The target was a PilZ domain-containing protein from Ignatzschineria.

Target sequence: MSNPKKIEAKFANASQVPQYYLPFLKNGGFFFNTDFPFQLNDLIILEITLPDGDPTPIKTEGRVALITAKTAETIHHITDHQGIGVAIEKEHHLLQTRINALLRMHEATTRS

Starting nanobody, numbered sequentially along the chain: QVQLQESGGGLVQPGGSLRLSCAASGRTYDTDATSWFRQAPGKEREFVATAQWGVEWKFYADSVQGRFTVSRDNAKNTVYLQMNSLKPEDTAVYYCAIFRSLRGEPNKKYWGQGTQVTVSS

Predicted structure:
Amino acid sequence: MSNPKKIEAKFANASQVPQYYLPFLKNGGFFFNTDFPFQLNDLIILEITLPDGDPTPIKTEGRVALITAKTAETIHHITDHQGIGVAIEKEHHLLQTRINALLRMHEATTRS
Amino acid sequence: QVQLQESGGGLVQPGGSLRLSCAASGRTYDTDATSWFRQAPGKEREFVATAQWGVEWKFYADSVQGRFTVSRDNAKNTVYLQMNSLKPEDTAVYYCAIFRSLRGEPNKKYWGQGTQVTVSS
Repeated sequence: MSNPKKIEAKFANASQVPQYYLPFLKNGGFFFNTDFPFQLNDLIILEITLPDGDPTPIKTEGRVALITAKTAETIHHITDHQGIGVAIEKEHHLLQTRINALLRMHEATTRS
Repeated sequence: QVQLQESGGGLVQPGGSLRLSCAASGRTYDTDATSWFRQAPGKEREFVATAQWGVEWKFYADSVQGRFTVSRDNAKNTVYLQMNSLKPEDTAVYYCAIFRSLRGEPNKKYWGQGTQVTVSS
């Protein structure tokens, strides 16, 4: 088996969260645009920095759960891009709580 | 349409550092993925690193993890590859590339012309 692959991701503001967060994955996940040939079930070490005032990266494990080609059809705009969806391996309460807070913040600011 | 030009290559001793630049002219998008590849004589082109700048995410080949860092100067539309602790095995022509995947358009990949890096005592 190959070594785990490391993805470092830094969100700059709350509006980026709904663009890349995948709530339909069991423990949540993230989409990354890429043509690098990741494979399904690749183990990913995620280091995620959220834009909510705490700059400490959250380190967690995920697996490549989906690989999108440009021609795939889905109900999410991410299927218009080539890339990967990384599913968080285990339930991560702190990450989910901070993500949910950012999603609520973004929803509140888009009503103007 | 975008054109890419690498610069900053040269001769350096083992253990030294170099910073490569990839200057883009023309339109770029936050969803563009900028990647570095390298090709040593007689070998196939190999992946070095990639970064995207909408959400700033980065991924490195195992052979350069911890030694190379990708960054961007947004005002200059330029992506950098900082190469530290260089080894003779890093000797290659380095290319930058943009992978572009836009809604409603075919995927496209744009390549620079390359810059030589030589690590030798």

All structures and binding effects described here, however plausible, were computed rather than measured.

## Trial 1: Positions 59 and 103

With F59I in CDR2 and R103L in CDR3, predicted binding was sharply reduced. The binder's Phe59 had rested against target Lys5, Phe36 and Phe38, while its Arg103 formed a salt bridge with target Asp80. The variant could not be placed reliably on the target. Losing the aromatic ring, the charge pair or both may have been responsible, and the starting design remained the baseline.

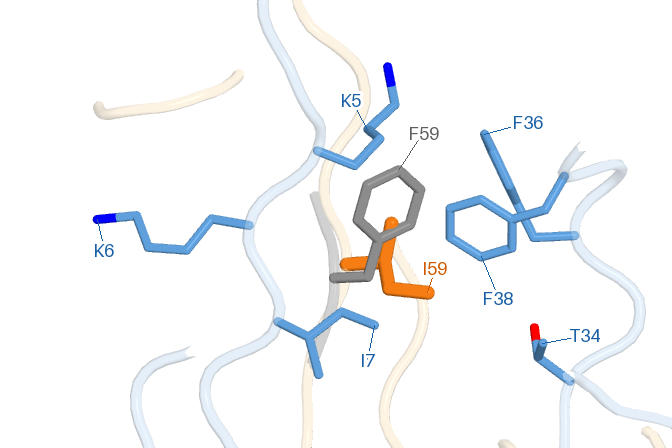
F59I near target Lys5, Phe36 and Phe38, with the old side chain in gray, the new one in orange and target residues in blue. The close-ups each come from a single predicted structure, whose polar contacts are dashed; the description keeps to bonds found in a majority of the models.

## Trial 2: Position 55

Computed binding went down with V55Q in CDR2. Valine had nestled against target Phe11 and the helix residues Gln16 and Tyr20. The longer, polar glutamine kept Tyr20, reached Phe32 and hydrogen-bonded to the backbone of Phe31, but gave up Phe11 and Gln16. In this setting the exchange apparently did not pay, and it was not kept.

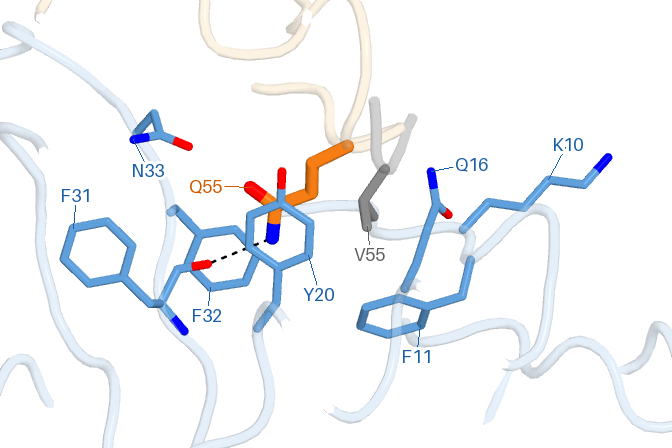
V55Q among target Phe11, Gln16, Tyr20, Phe31 and Phe32.

## Trial 3: Position 101

S101Q in CDR3 improved predicted binding and became the baseline. Serine had hydrogen-bonded with target Lys70, His81 and the backbone of Gln82. Glutamine retained only the bond to Gln82, but lay against both His81 and Gln82. Fuller coverage of this target loop may have been worth more than the lost hydrogen bonds.

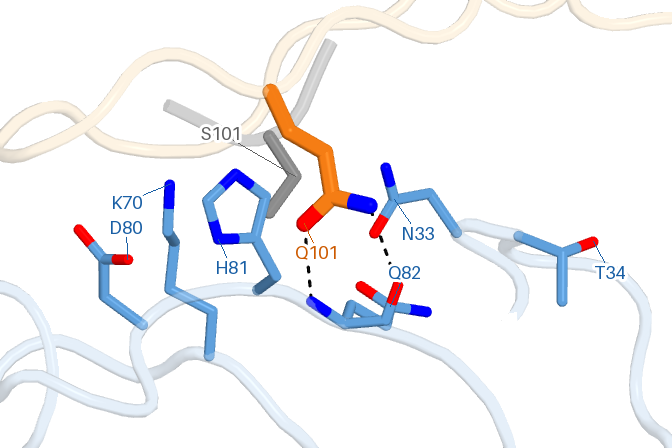
S101Q beside target Lys70, His81 and Gln82.

## Trial 4: Positions 56 and 106

Pairing E56L in CDR2 with P106R in CDR3 reduced predicted binding, so both were dropped. Leucine preserved the backbone hydrogen bond between binder position 56 and target Lys10. The binder's Pro106 had made no lasting contact, and arginine only grazed target Lys70. The contacts did not explain the decline, though removing proline could have loosened CDR3.

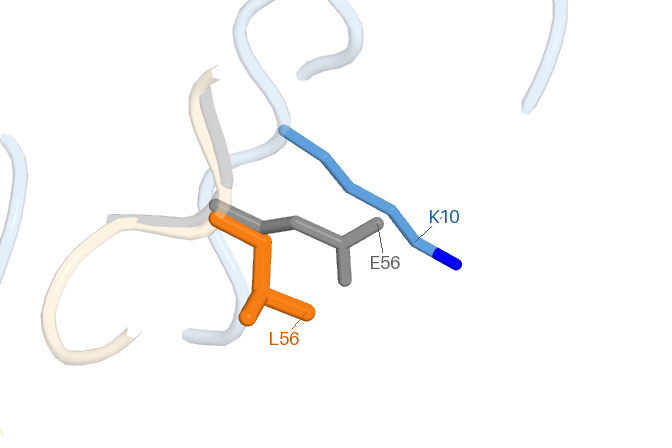
E56L next to target Lys10.

## Trial 5: Positions 99 and 102

The CDR3 substitutions F99L and L102F sent computed binding far down and were discarded. The binder's Phe99 had covered target Thr34, Asp35 and Gln82, whereas the smaller leucine no longer reached Gln82. Binder position 102 kept its backbone hydrogen bond to target Lys70. New contacts from CDR1 and CDR2 did not compensate. The loss of the ring at 99 was a plausible cause, but was not tested alone.

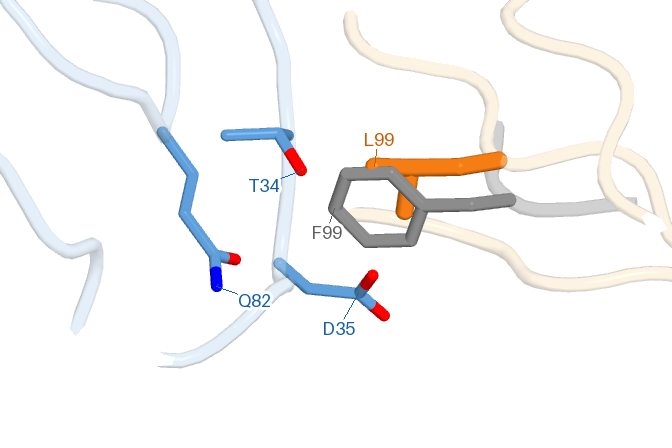
F99L against target Thr34, Asp35 and Gln82.

## Trial 6: Positions 56 and 103

Predicted binding was essentially unchanged by E56G with R103A, and the baseline stood. Glycine lost the backbone bond to target Lys10 and only brushed Glu8 and Lys10. The binder's Arg103 was by now only loosely touching target Ile78 and Asp80, and alanine settled against Thr74 and Ile75 instead. Neither original side chain seemed essential, although opposing effects could have cancelled.

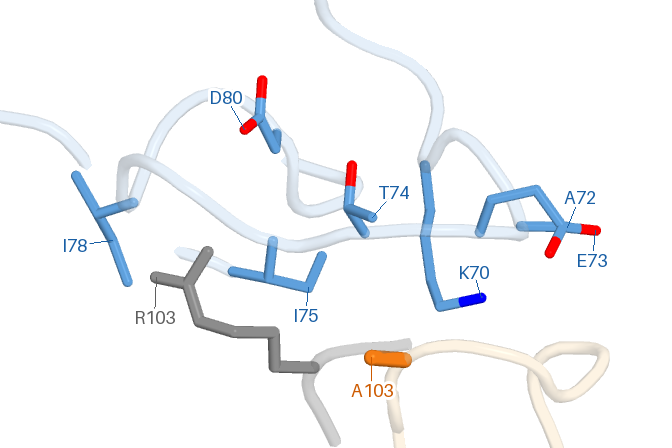
R103A near target Thr74, Ile75, Ile78 and Asp80.

## Trial 7: Positions 55 and 56

Together, V55Q and E56G raised computed binding, and both entered the baseline. The binder's Gln55 traded valine's contacts with target Phe11 and Gln16 for Phe32 and Asn33, kept Tyr20, and hydrogen-bonded to the backbones of Phe31 and Asn33. Its neighbour Gly56 preserved the backbone bond to target Lys10.

V55Q alone had lowered predicted binding, and E56G had been part of a neutral pair. Glycine's flexibility may have let the glutamine amide seat better against the target strand, although the baseline had also acquired S101Q since trial 2.

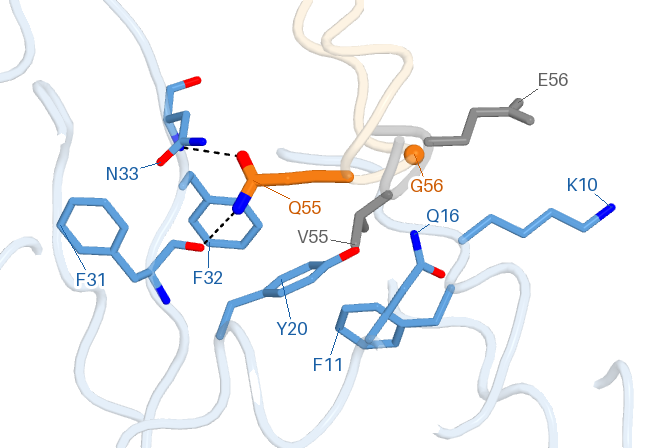
V55Q and E56G near target Lys10, Tyr20, Phe31, Phe32 and Asn33.

## Trial 8: Positions 33, 52 and 57

The combination of A33I in CDR1 with Q52E and W57F in CDR2 was superior by the computed score, and all three were carried forward. Isoleucine reached target Asn33 and Thr34, where alanine had made no steady contact. Glutamate at 52 lay against target Asn33, which glutamine had only skimmed in the baseline. Phenylalanine at 57 kept tryptophan's contacts with target Ile7, Phe32 and Thr34 and exchanged Ala9 for Phe38.

The binder's Gln55 also gained a backbone bond to target Lys10 and contact with Phe11, and its Arg103 paired with target Asp80 again. The smaller ring may have suited this hydrophobic patch, but no one substitution could be credited.

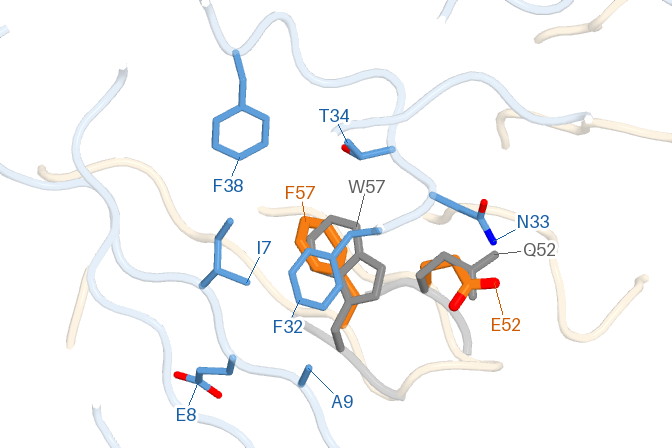
W57F and Q52E near target Ile7, Phe32, Asn33, Thr34 and Phe38.

## Trial 9: Positions 56, 57 and 99

Predicted binding was reduced when G56R, F57W and F99Y were combined, and none was retained. Arginine kept the backbone bond to target Lys10 and extended to Gln16 and Tyr20. Tryptophan gained target Ala9 and Asn33 but lost Ile7 and Phe38. Tyrosine stayed on target Asp35 and turned its contact with Gln82 into a hydrogen bond.

Meanwhile, binder Ile33, Glu52 and Gly54 lost their respective contacts with target Thr34, Asn33 and Gln16. The bulkier side chains may have displaced neighbours that already fitted well.

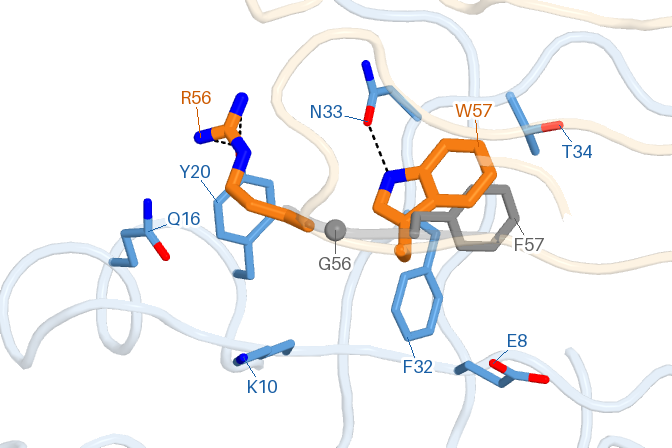
F57W and G56R near target Lys10, Gln16, Tyr20, Phe32 and Asn33.

## Trial 10: Positions 57 and 58

Computed binding fell steeply with F57N and K58D in CDR2, and the pair was rejected. No dependable bound arrangement emerged. Asparagine was probably too small and polar to replace the ring against target Ile7, Phe32 and Phe38. The binder's Lys58 had shared a backbone hydrogen bond with target Glu8, and aspartate could have both repelled that residue and disfavored a strand conformation.

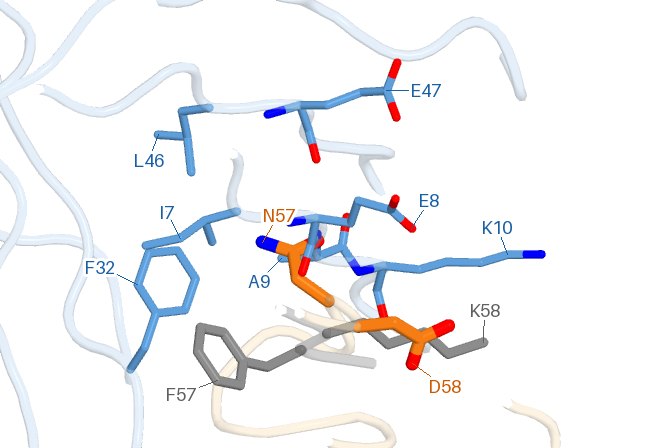
F57N and K58D laid onto the baseline pose, near target Ile7, Glu8 and Phe32.

## Trial 11: Positions 57 and 59

F57I with F59R left predicted binding greatly reduced, and the baseline was kept. Again the model could not settle on a placement. The pair removed both CDR2 rings that had met at target Phe38. Isoleucine was hydrophobic but lacked a broad, flat face, while arginine would have brought positive charge close to target Lys5 and into an aromatic patch.

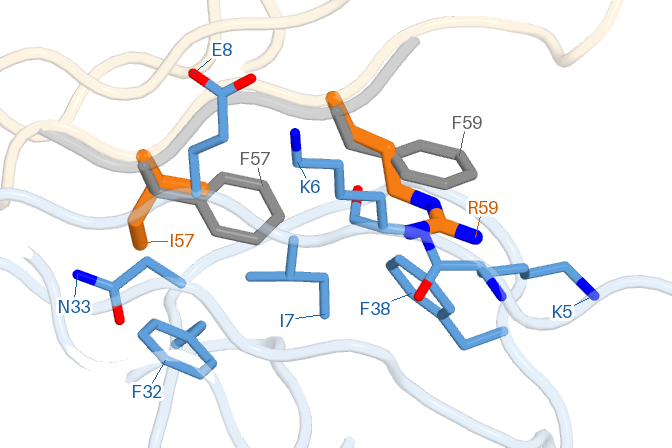
F57I and F59R overlaid on the baseline pose, near target Lys5, Ile7, Phe32 and Phe38.

## Trial 12: Position 105

E105F in CDR3 made no appreciable difference to predicted binding and was not adopted. Both residues hydrogen-bonded to target Lys70 through their own backbone, and the ring found no partner. That probably explained why such a drastic change in chemistry was tolerated.

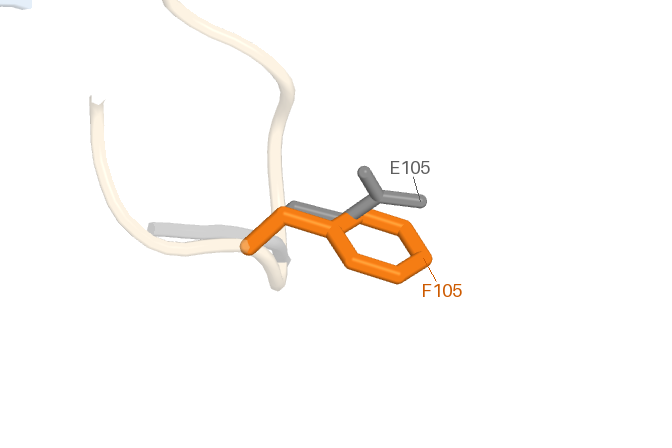
E105F, with no target residue close enough to be drawn.

## Trial 13: Positions 52 and 58

A variant carrying E52R and K58N was far inferior by the computed score and was set aside. Its position on the target was uncertain, so new contacts could not be assigned. Arginine may have been too bulky where glutamate had lain against target Asn33. Asparagine, a poor strand former, may have disturbed the backbone pairing between binder position 58 and target Glu8.

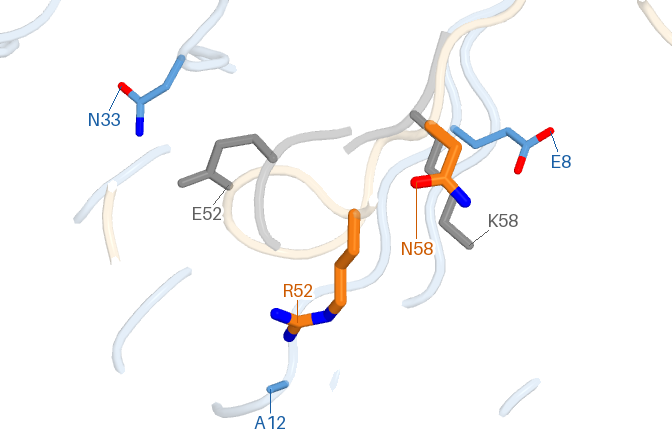
E52R and K58N laid onto the baseline pose, near target Glu8, Ala12 and Asn33.

## Trial 14: Positions 57 and 105

Computed binding dropped sharply with F57I and E105W, leaving the baseline in place. Isoleucine kept only target Phe32, losing Ile7, Thr34 and Phe38, and the nearby binder Gln55 came away from target Phe11 and Phe32. Tryptophan retained the backbone bond to target Lys70. Since position 105 had already tolerated an aromatic residue, the missing ring at 57 was the likelier cause.

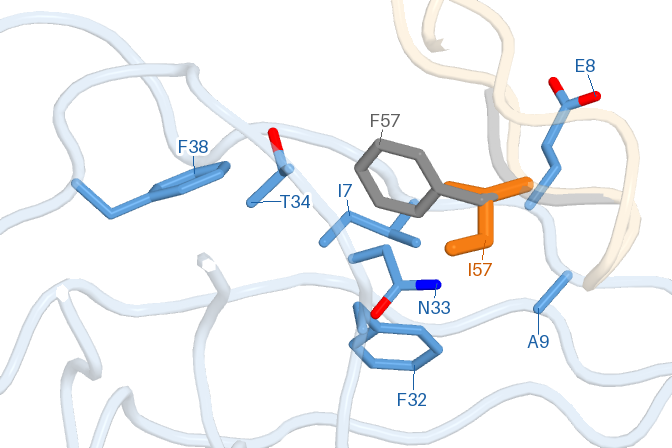
F57I among target Ile7, Phe32, Thr34 and Phe38.

## Trial 15: Position 57

On its own, F57R greatly reduced predicted binding and was not kept. The variant had no reliable docked position. This substitution isolated the importance of binder position 57, where a flexible, charged side chain was presumably a poor match for the hydrophobic surface of target Ile7, Phe32 and Phe38.

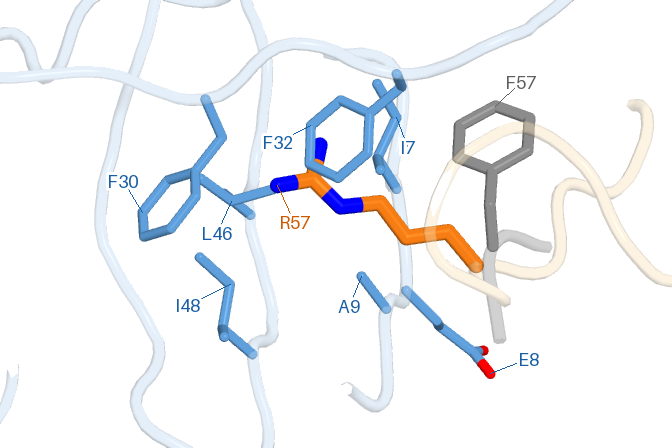
F57R overlaid on the baseline pose, near target Ile7, Phe30, Phe32 and Leu46.

## Trial 16: Positions 33, 35 and 59

With I33T and S35K in CDR1 and F59M in CDR2, computed binding went down heavily, and all three were dropped. Threonine lost isoleucine's hold on target Asn33 and Thr34. Lysine formed a salt bridge with target Asp35, which serine had hardly reached, and methionine kept phenylalanine's partners, target Lys5, Phe36 and Phe38.

However, binder Phe57 lost target Phe38, and binder Phe99 lost target Asp35 and Gln82. The lysine may have crowded Phe99 aside; in any case, the new charge pair did not make up for the losses.

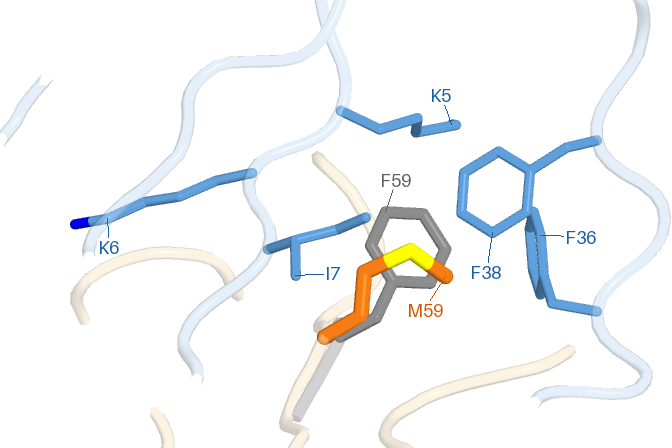
F59M against target Lys5, Phe36 and Phe38.

## What the predictions favor

The best design came from trial 8 and carried A33I, Q52E, V55Q, E56G, W57F and S101Q. Its predicted binding was much improved over the start, and its interface was modelled with confidence.

Final sequence: QVQLQESGGGLVQPGGSLRLSCAASGRTYDTDITSWFRQAPGKEREFVATAEWGQGFKFYADSVQGRFTVSRDNAKNTVYLQMNSLKPEDTAVYYCAIFRQLRGEPNKKYWGQGTQVTVSS

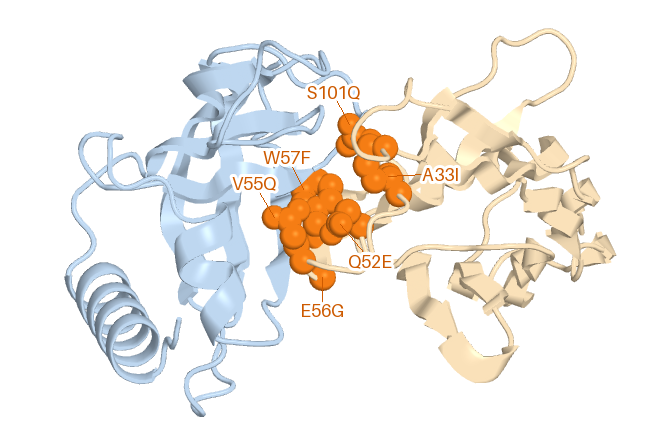
The whole final complex, with the target in pale blue, the binder in pale orange and the side chains that differ from the start as orange spheres.

The predictions favored a CDR2 that paired its backbone with target Glu8 and Lys10 and laid aromatic rings over the adjoining hydrophobic surface. The clearest preference was for a ring at binder position 57, with phenylalanine covering target Ile7, Phe32, Thr34 and Phe38 in the best design. Binder Phe59 and framework Phe47 extended that cover to target Phe36. Glutamine at binder position 55, bonding to the backbones of target Phe31 and Asn33, was favored when accompanied by Gly56. Binder Ile33 and Glu52 sat against target Asn33, though their separate contributions were unresolved.

In CDR3, the predictions favored Gln101 against target His81 and Gln82, with Phe99 retained over target Asp35 and Gln82. Binder Arg103 and Lys109 supplied salt bridges to target Asp80 and Asp35, although Arg103 appeared replaceable. Binder positions 102 and 105 held target Lys70 through their backbones, and a ring at 105 added nothing.

The main thing to avoid was a non-aromatic residue at binder position 57. Replacing Lys58, Phe59 or Phe99 also accompanied reduced predicted binding every time, though always alongside other substitutions. New hydrogen bonds and salt bridges were not enough when the existing close packing was lost.